# Mutating a minibinder against a Streptomyces acyl carrier protein

Target, an acyl carrier protein from Streptomyces: MTDTADRTAPVTAEDIRDWLADRVAFYLEVSADSIPPDVKFVEMGLDSVYAMTMCGDIEDRFELEVEPTIAWDHPTVAALTAHLHDVLGRR

Starting design, a 90-residue minibinder: SNLRLTIVRNMLRRLRRFARERSGPRARFMYRFYFNLLRALLEKLRRAAEDGEFRRLVERSQRELEAAEGKEDIELYIRIVEDLVRFLER

Modelled complex:
């Protein structure tokens, strides 16, 4: 059996989701396991300062530019994951 | 401290990017957006400040920012955040 790992393989939606949950958990000082994928960031207590910080972390992790409003435009882990996966798939 | 430094470094990068690219129909909205975001950041830092020198820096920055409301003074926003970064890197 050969290892078919591809160093240029696209980032998966699962990888994006898990990474976002970890980041949100870091800002809110909770366990990543407690981050509900379908609850709005604002309802979890993610304020505008943390949302902006998340935008910067997204840019660093995925090497892309995002609008500073991205967490309001895609306001849950699930919605933001789908958006980023689509953006990363088009490049 | 890692979280605070991450926050202010990310803010500085975004302000500098906006300063280079500010034009077109979104610019007026983005000035207001960054003003309100910096206002929120300074209040978060003020509430968490345990060091008197840092608290005084934050409170001075708050006064400067409020005095500049509506003036679209991106260089002021950048200077405020640069001072915060320099303090937090010490």
């Amino acid at each position: 059996m050969t290892d078919t790992a591809d160093r240029t393989a696209p980032v998966t939606a699962e990888d994006i989701r898990d990474w976002l949950a970890d980041r949100v958990a870091f800002y809110l000082e909770v366990s990543a396991d407690s981050i509900p994928p379908d609850v709005k960031f604002v309802e979890m207590g993610l304020d505008s300062v943390y949302a902006m910080t998340m935008c910067g972390d997204i840019e660093d992790r995925f090497e892309l530019e995002v609008e500073p409003t991205i967490a309001w435009d895609h306001p849950t882990v699930a919605a933001l994951t789908a958006h980023l996966h689509d953006v990363l798939g088009r490049r | 401290s890692n979280l605070r430094l991450t926050i202010v470094r990310n803010m500085l990068r975004r302000l500098r990017r906006f300063a280079r690219e500010r034009s077109g129909p979104r610019a007026r909205f983005m000035y207001r957006f960054y003003f309100n975001l910096l206002r929120a950041l300074l209040e978060k830092l003020r509430r968490a400040a345990e060091d008197g020198e840092f608290r005084r820096l934050v409170e001075r920055s708050q006064r400067e920012l409020e005095a500049a409301e509506g003036k679209e003074d991106i260089e002021l926003y950048i200077r405020i955040v640069e001072d915060l970064v320099r303090f937090l890197e010490r």

The site is mostly helical. The target offers a largely hydrophobic surface through Phe26, Tyr27, Val49, Tyr50, Met52, Pro68 and Trp72, alongside the acidic Asp47, Glu59, Asp60, Glu65 and Glu67. The binder meets it with helices 1 and 2. All structures and binding outcomes here come from computation, and none is measured. Each candidate is built on the best design so far, the incumbent, and compared with it.

## The contact faces of helices 1 and 2

Summary for R17Y with L37Y: a large predicted setback. In the starting design, binder Arg17 forms a salt bridge with target Glu59 and rests against Glu65, while binder Leu37 lies on target Ser48, Val49 and Met52. The candidate has no reliably modelled pose, so its contacts cannot be read. Lost charge and added bulk are both possible causes.

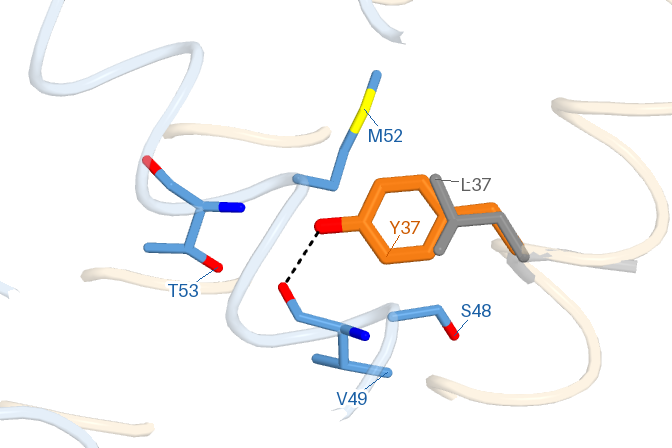
L37Y near target Ser48, Val49, Met52 and Thr53, with the old side chain gray, the new one orange and target residues blue. Here and below, any dashes link polar atoms that lie close in one sampled model; the description keeps to bonds found in a majority of the models.

Model output for L3M: greatly improved binding to the target. Binder Leu3, early in helix 1, touches target Phe26 and Tyr50; methionine keeps Phe26 and exchanges Tyr50 for Tyr27. Its flexible, unbranched chain may fit these rings better. Farther along, binder Met11 gains target Met52, and binder Arg14 shifts from target Val66 and Pro68 to Cys55. This candidate becomes the incumbent.

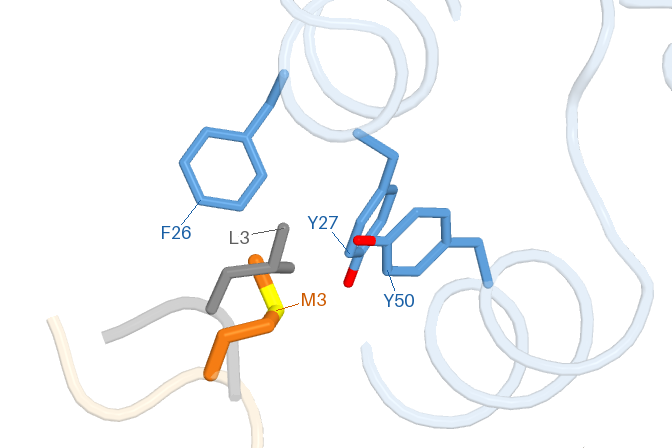
L3M beside target Phe26, Tyr27 and Tyr50.

The L37F variant is one to drop, with far weaker predicted binding. The ring at this helix 2 position adds target Val49 to the leucine's contacts with Ser48 and Met52. Helix 1, however, loses binder Met11's contact with Met52, Arg13's salt bridge to target Glu59 and Arg14's hydrogen bond to the target Cys55 backbone. The extra bulk probably disturbs how the neighboring helix sits.

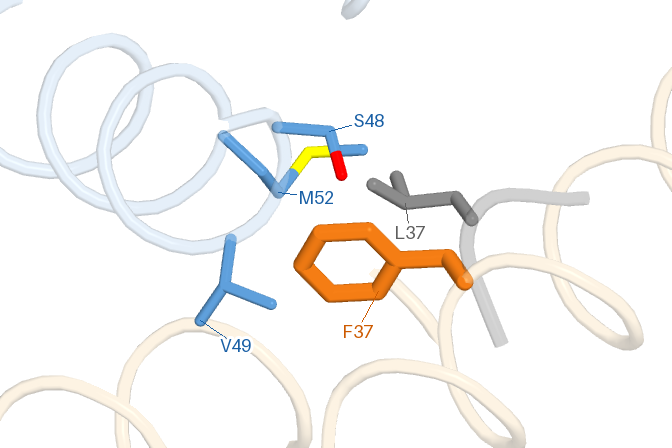
L37F beside target Ser48, Val49 and Met52.

The binder with M3K and R14Q is a predicted hit comparable to the incumbent. Binder Lys3 lies against target Phe26 and Tyr50 and forms a salt bridge with Glu29. Binder Gln14 keeps target Met52, leaves Cys55 and replaces the salt bridge to Glu59 with a hydrogen bond. The mutations may both be tolerated or may offset each other. Neither is carried forward.

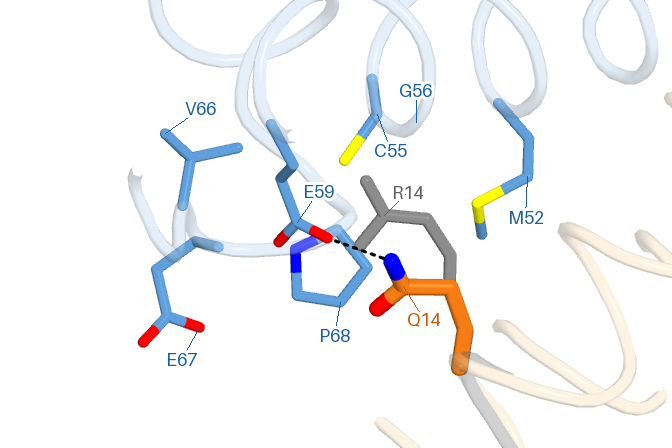
R14Q among target Met52, Cys55, Gly56, Glu59, Val66, Glu67 and Pro68.

Summary for R17Y with E21N: a major setback in predicted binding. On helix 1, Asn21 removes a negative charge near target Glu65 but makes no lasting contact. Binder Tyr17 gives up the salt bridge to target Glu59 and only grazes Glu65. That lost charge pair is the likelier cause, although R17Y is never tested alone.

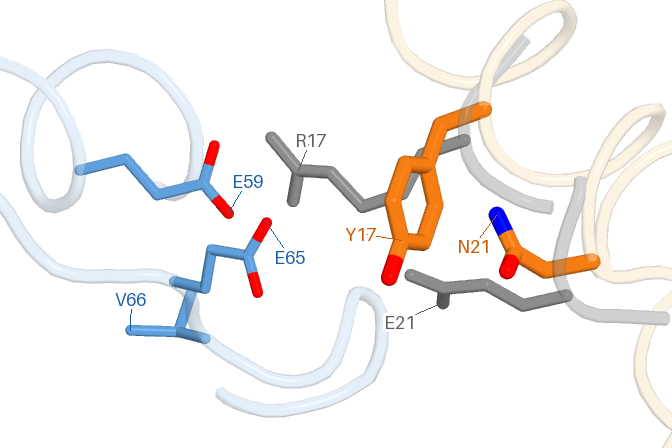
R17Y and E21N near target Glu59, Glu65 and Val66.

## Helix 2 and the hydrophobic surface

Model output for F33N with L41P: severely impaired binding. In the incumbent, binder Phe33 covers target Pro68, Thr69 and Trp72, and binder Leu41 touches target Val49. The candidate cannot be placed with confidence. Asparagine offers little nonpolar surface and proline interrupts helical hydrogen bonding, so either could be responsible.

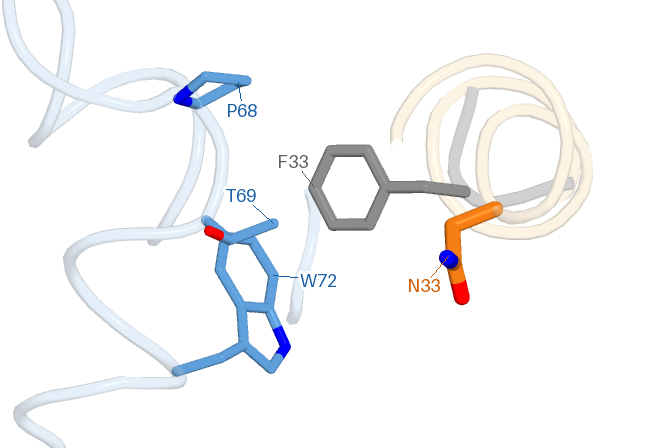
F33N, laid onto the earlier design's pose, near target Pro68, Thr69 and Trp72.

The Y34M and L41Q variant is a drop, predicted to bind much worse. It replaces the ring of binder Tyr34, which rests on target Pro68, and puts a polar amide in place of the leucine facing target Val49. Again no dependable pose emerges. Weaker hydrophobic packing is a plausible reason, but the two mutations cannot be separated.

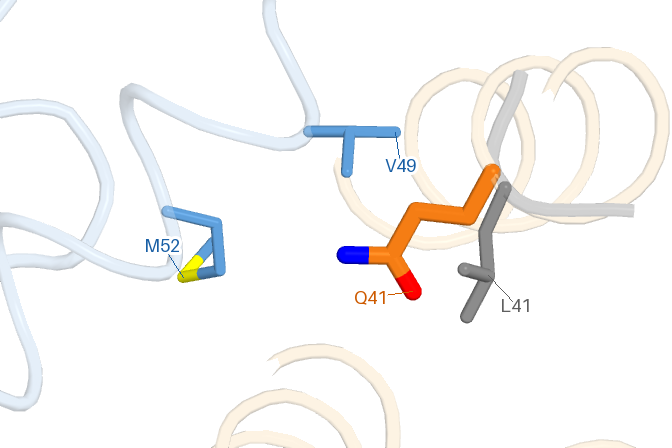
L41Q near target Val49 and Met52.

The binder with R13Q and L37F is modelled as a far weaker hit than the incumbent. Binder Arg13 forms salt bridges with target Glu59 and Asp60 and a hydrogen bond to the Gly56 backbone; glutamine merely brushes Asp60. Binder Phe37 spreads to target Val49 and Trp72, while binder Met11 again loses target Met52. Since L37F is already very costly alone, the share of R13Q is unknown.

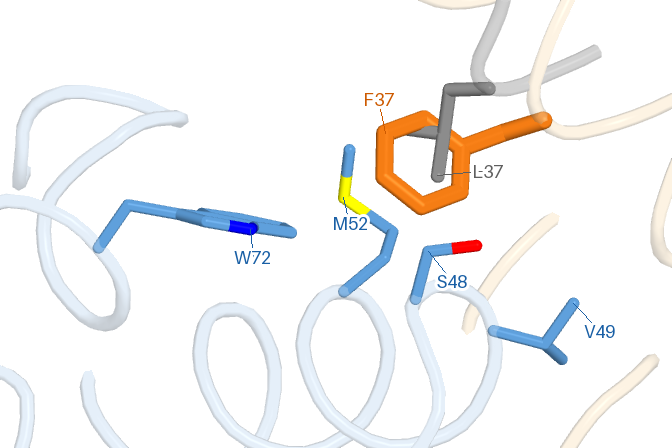
L37F beside target Ser48, Val49, Met52 and Trp72.

Summary for Y34S with A40P: a steep setback in the prediction. Binder Ser34 no longer reaches target Pro68. Binder Ala40 only skims target Ser48 and Val49, and proline makes firmer contact with Val49, but it may distort helix 2. Binder Arg14 also loses target Cys55, and binder Met30 loses target Thr69, suggesting a wider disturbance.

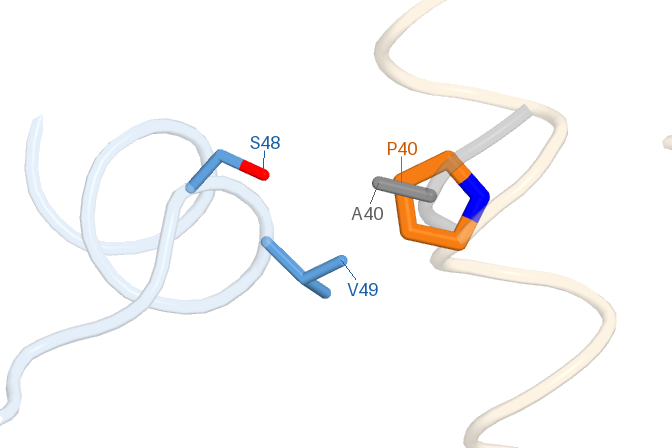
A40P next to target Ser48 and Val49.

## Helix 1 along the target's central helix

Model output for R14I: essentially unaltered binding. Binder Ile14 keeps target Met52 but gives up arginine's salt bridge to Glu59 and its hold on Cys55. Together with the glutamine candidate, this suggests that position 14 does not need a positive charge. The incumbent keeps Arg14.

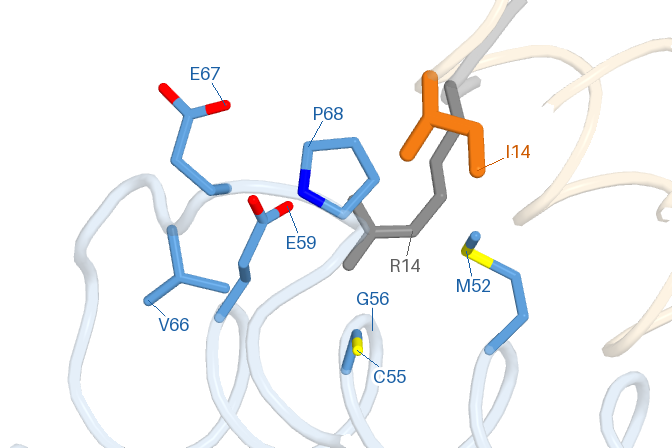
R14I among target Met52, Cys55, Gly56, Glu59, Val66, Glu67 and Pro68.

The I7F variant brings no predicted gain or loss. Binder Phe7 meets the same target residues as isoleucine, Val49, Tyr50 and Thr53, while binder Arg14 loses contact with target Met52. There seems to be room for a ring here, but no new partner for it. Ile7 stays.

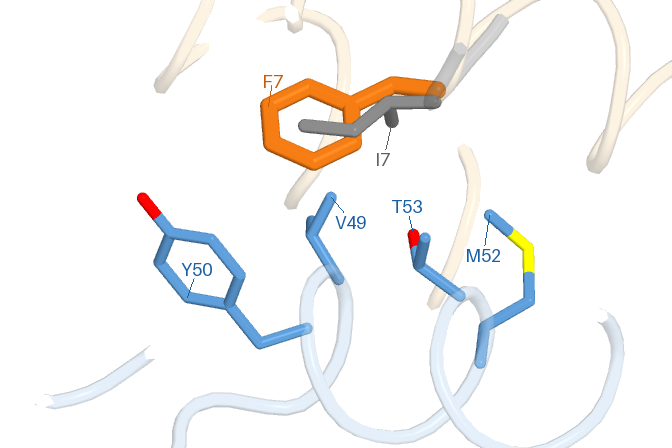
I7F beside target Val49, Tyr50, Met52 and Thr53.

The binder with R13K and R26F is a much weaker predicted hit than the incumbent. Binder Lys13 keeps the salt bridges to target Glu59 and Asp60 but loses the hydrogen bond to the Gly56 backbone. On helix 2, binder Arg26 lightly touches target Glu67 and Thr69, whereas phenylalanine finds no stable partner. Binder Met11 and Arg14 also lose target Met52 and Cys55, respectively. Arginine's branched hydrogen-bonding group may matter at 13, or its charge at 26.

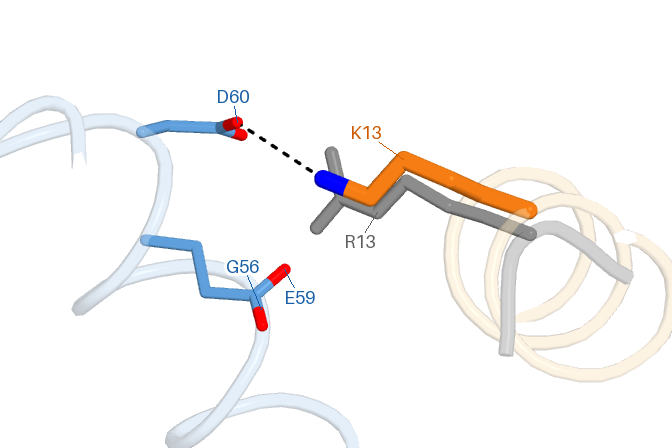
R13K near target Gly56, Glu59 and Asp60.

## The aromatic patch and the Pro68 region

Summary for M3S with R26Q: a large setback for modelled binding. Binder Ser3 loses target Phe26 and Tyr27, and binder Gln26 loses the faint contact with target Glu67 and Thr69. Serine is probably too short for the aromatic patch, which leucine, methionine and lysine all reach. The loss of Arg26 may contribute too.

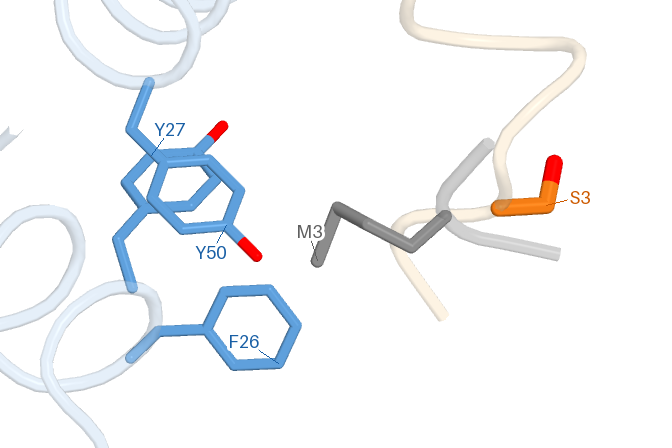
M3S near target Phe26, Tyr27 and Tyr50.

Model output for M30H: impaired binding to the target. On helix 2, binder Met30 lies across target Pro68 and Thr69, while histidine makes only glancing contact with Glu67 and Pro68. Binder Arg14 loses target Cys55 as well. A rigid, polar ring likely follows this surface less closely than methionine does.

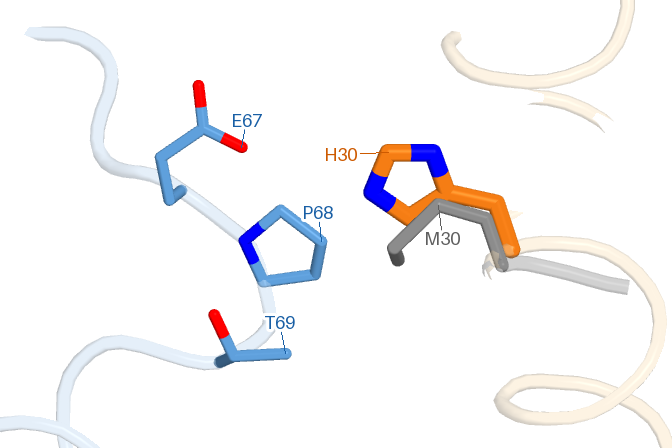
M30H beside target Glu67, Pro68 and Thr69.

## Helix 1 from Met52 to the acidic patch

The N10T and E21R variant is a keeper, predicted to bind better. Binder Asn10 is only loosely in touch with target Met52, Thr53 and Gly56, whereas threonine settles against Met52. Binder Arg21 turns a like-charge approach to target Glu65 into a salt bridge. Either mutation could supply the gain, which comes despite binder Arg14 losing target Cys55 and binder Tyr34 losing target Pro68. Both enter the incumbent.

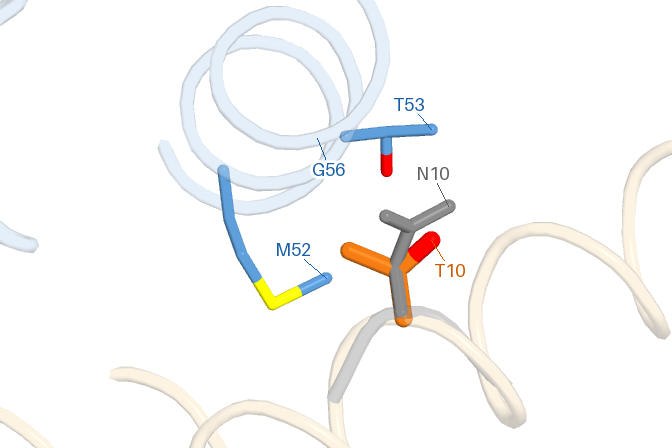
N10T near target Met52, Thr53 and Gly56.

The binder with R14F is a stronger predicted hit than the incumbent. In this background, binder Arg14 offers only its salt bridge to target Glu59. Phenylalanine instead nestles among target Met52, Cys55, Gly56, Glu59 and Pro68. Binder Arg13 and Arg17 gain hydrogen bonds to the backbones of target Gly56 and Val66, and binder Tyr34 regains target Pro68 as Met30 leaves it. The broad ring probably fills space that glutamine and isoleucine, tried in the earlier background, leave open. R14F is retained.

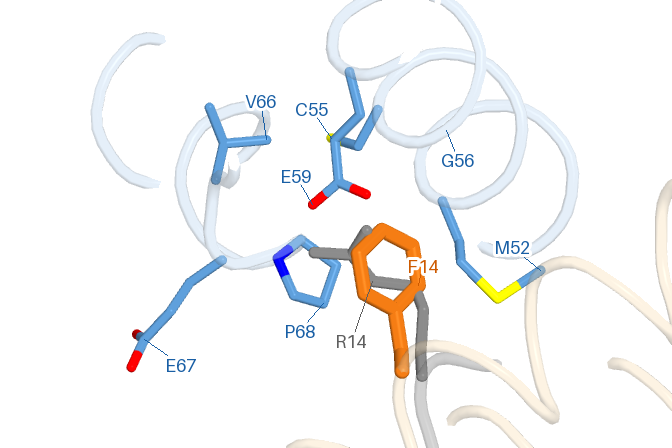
R14F among target Met52, Cys55, Gly56, Glu59, Val66, Glu67 and Pro68.

## What the target wants

The best design carries L3M, N10T, R14F and E21R. It has a confidently modelled interface and far better predicted binding than the starting design.

Final sequence: SNMRLTIVRTMLRFLRRFARRRSGPRARFMYRFYFNLLRALLEKLRRAAEDGEFRRLVERSQRELEAAEGKEDIELYIRIVEDLVRFLER

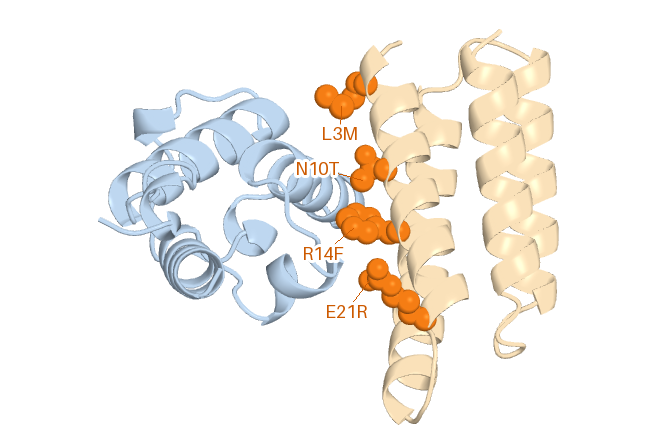
The final complex, with the target pale blue, the binder pale orange and side chains that differ from the start as orange spheres.

On helix 1, the predictions favor methionine at binder position 3, against target Phe26 and Tyr27, and an aromatic ring at 14, between target Met52 and Pro68. Binder Thr10 and Met11 also cover Met52, and position 7 accepts isoleucine or phenylalanine over target Val49. Arginines at binder positions 13, 17 and 21 complement target Glu59, Asp60 and Glu65, although support for each comes from paired mutations.

On helix 2, the predictions favor methionine over histidine at 30 and leucine over phenylalanine at 37. Binder Phe33 and Tyr34 supply rings around target Pro68, with Phe33 also reaching Trp72. In the final model, binder Arg26 and Lys44, which is never varied, form salt bridges with target Glu67 and Asp47.

The clearest thing to avoid is extra bulk at 37, where added local contact accompanies weaker predicted binding. Paired mutations also argue, less specifically, against prolines within helix 2, small or polar replacements at 33, 34 and 41, serine at 3, and replacing the arginines at 13, 17 and 26.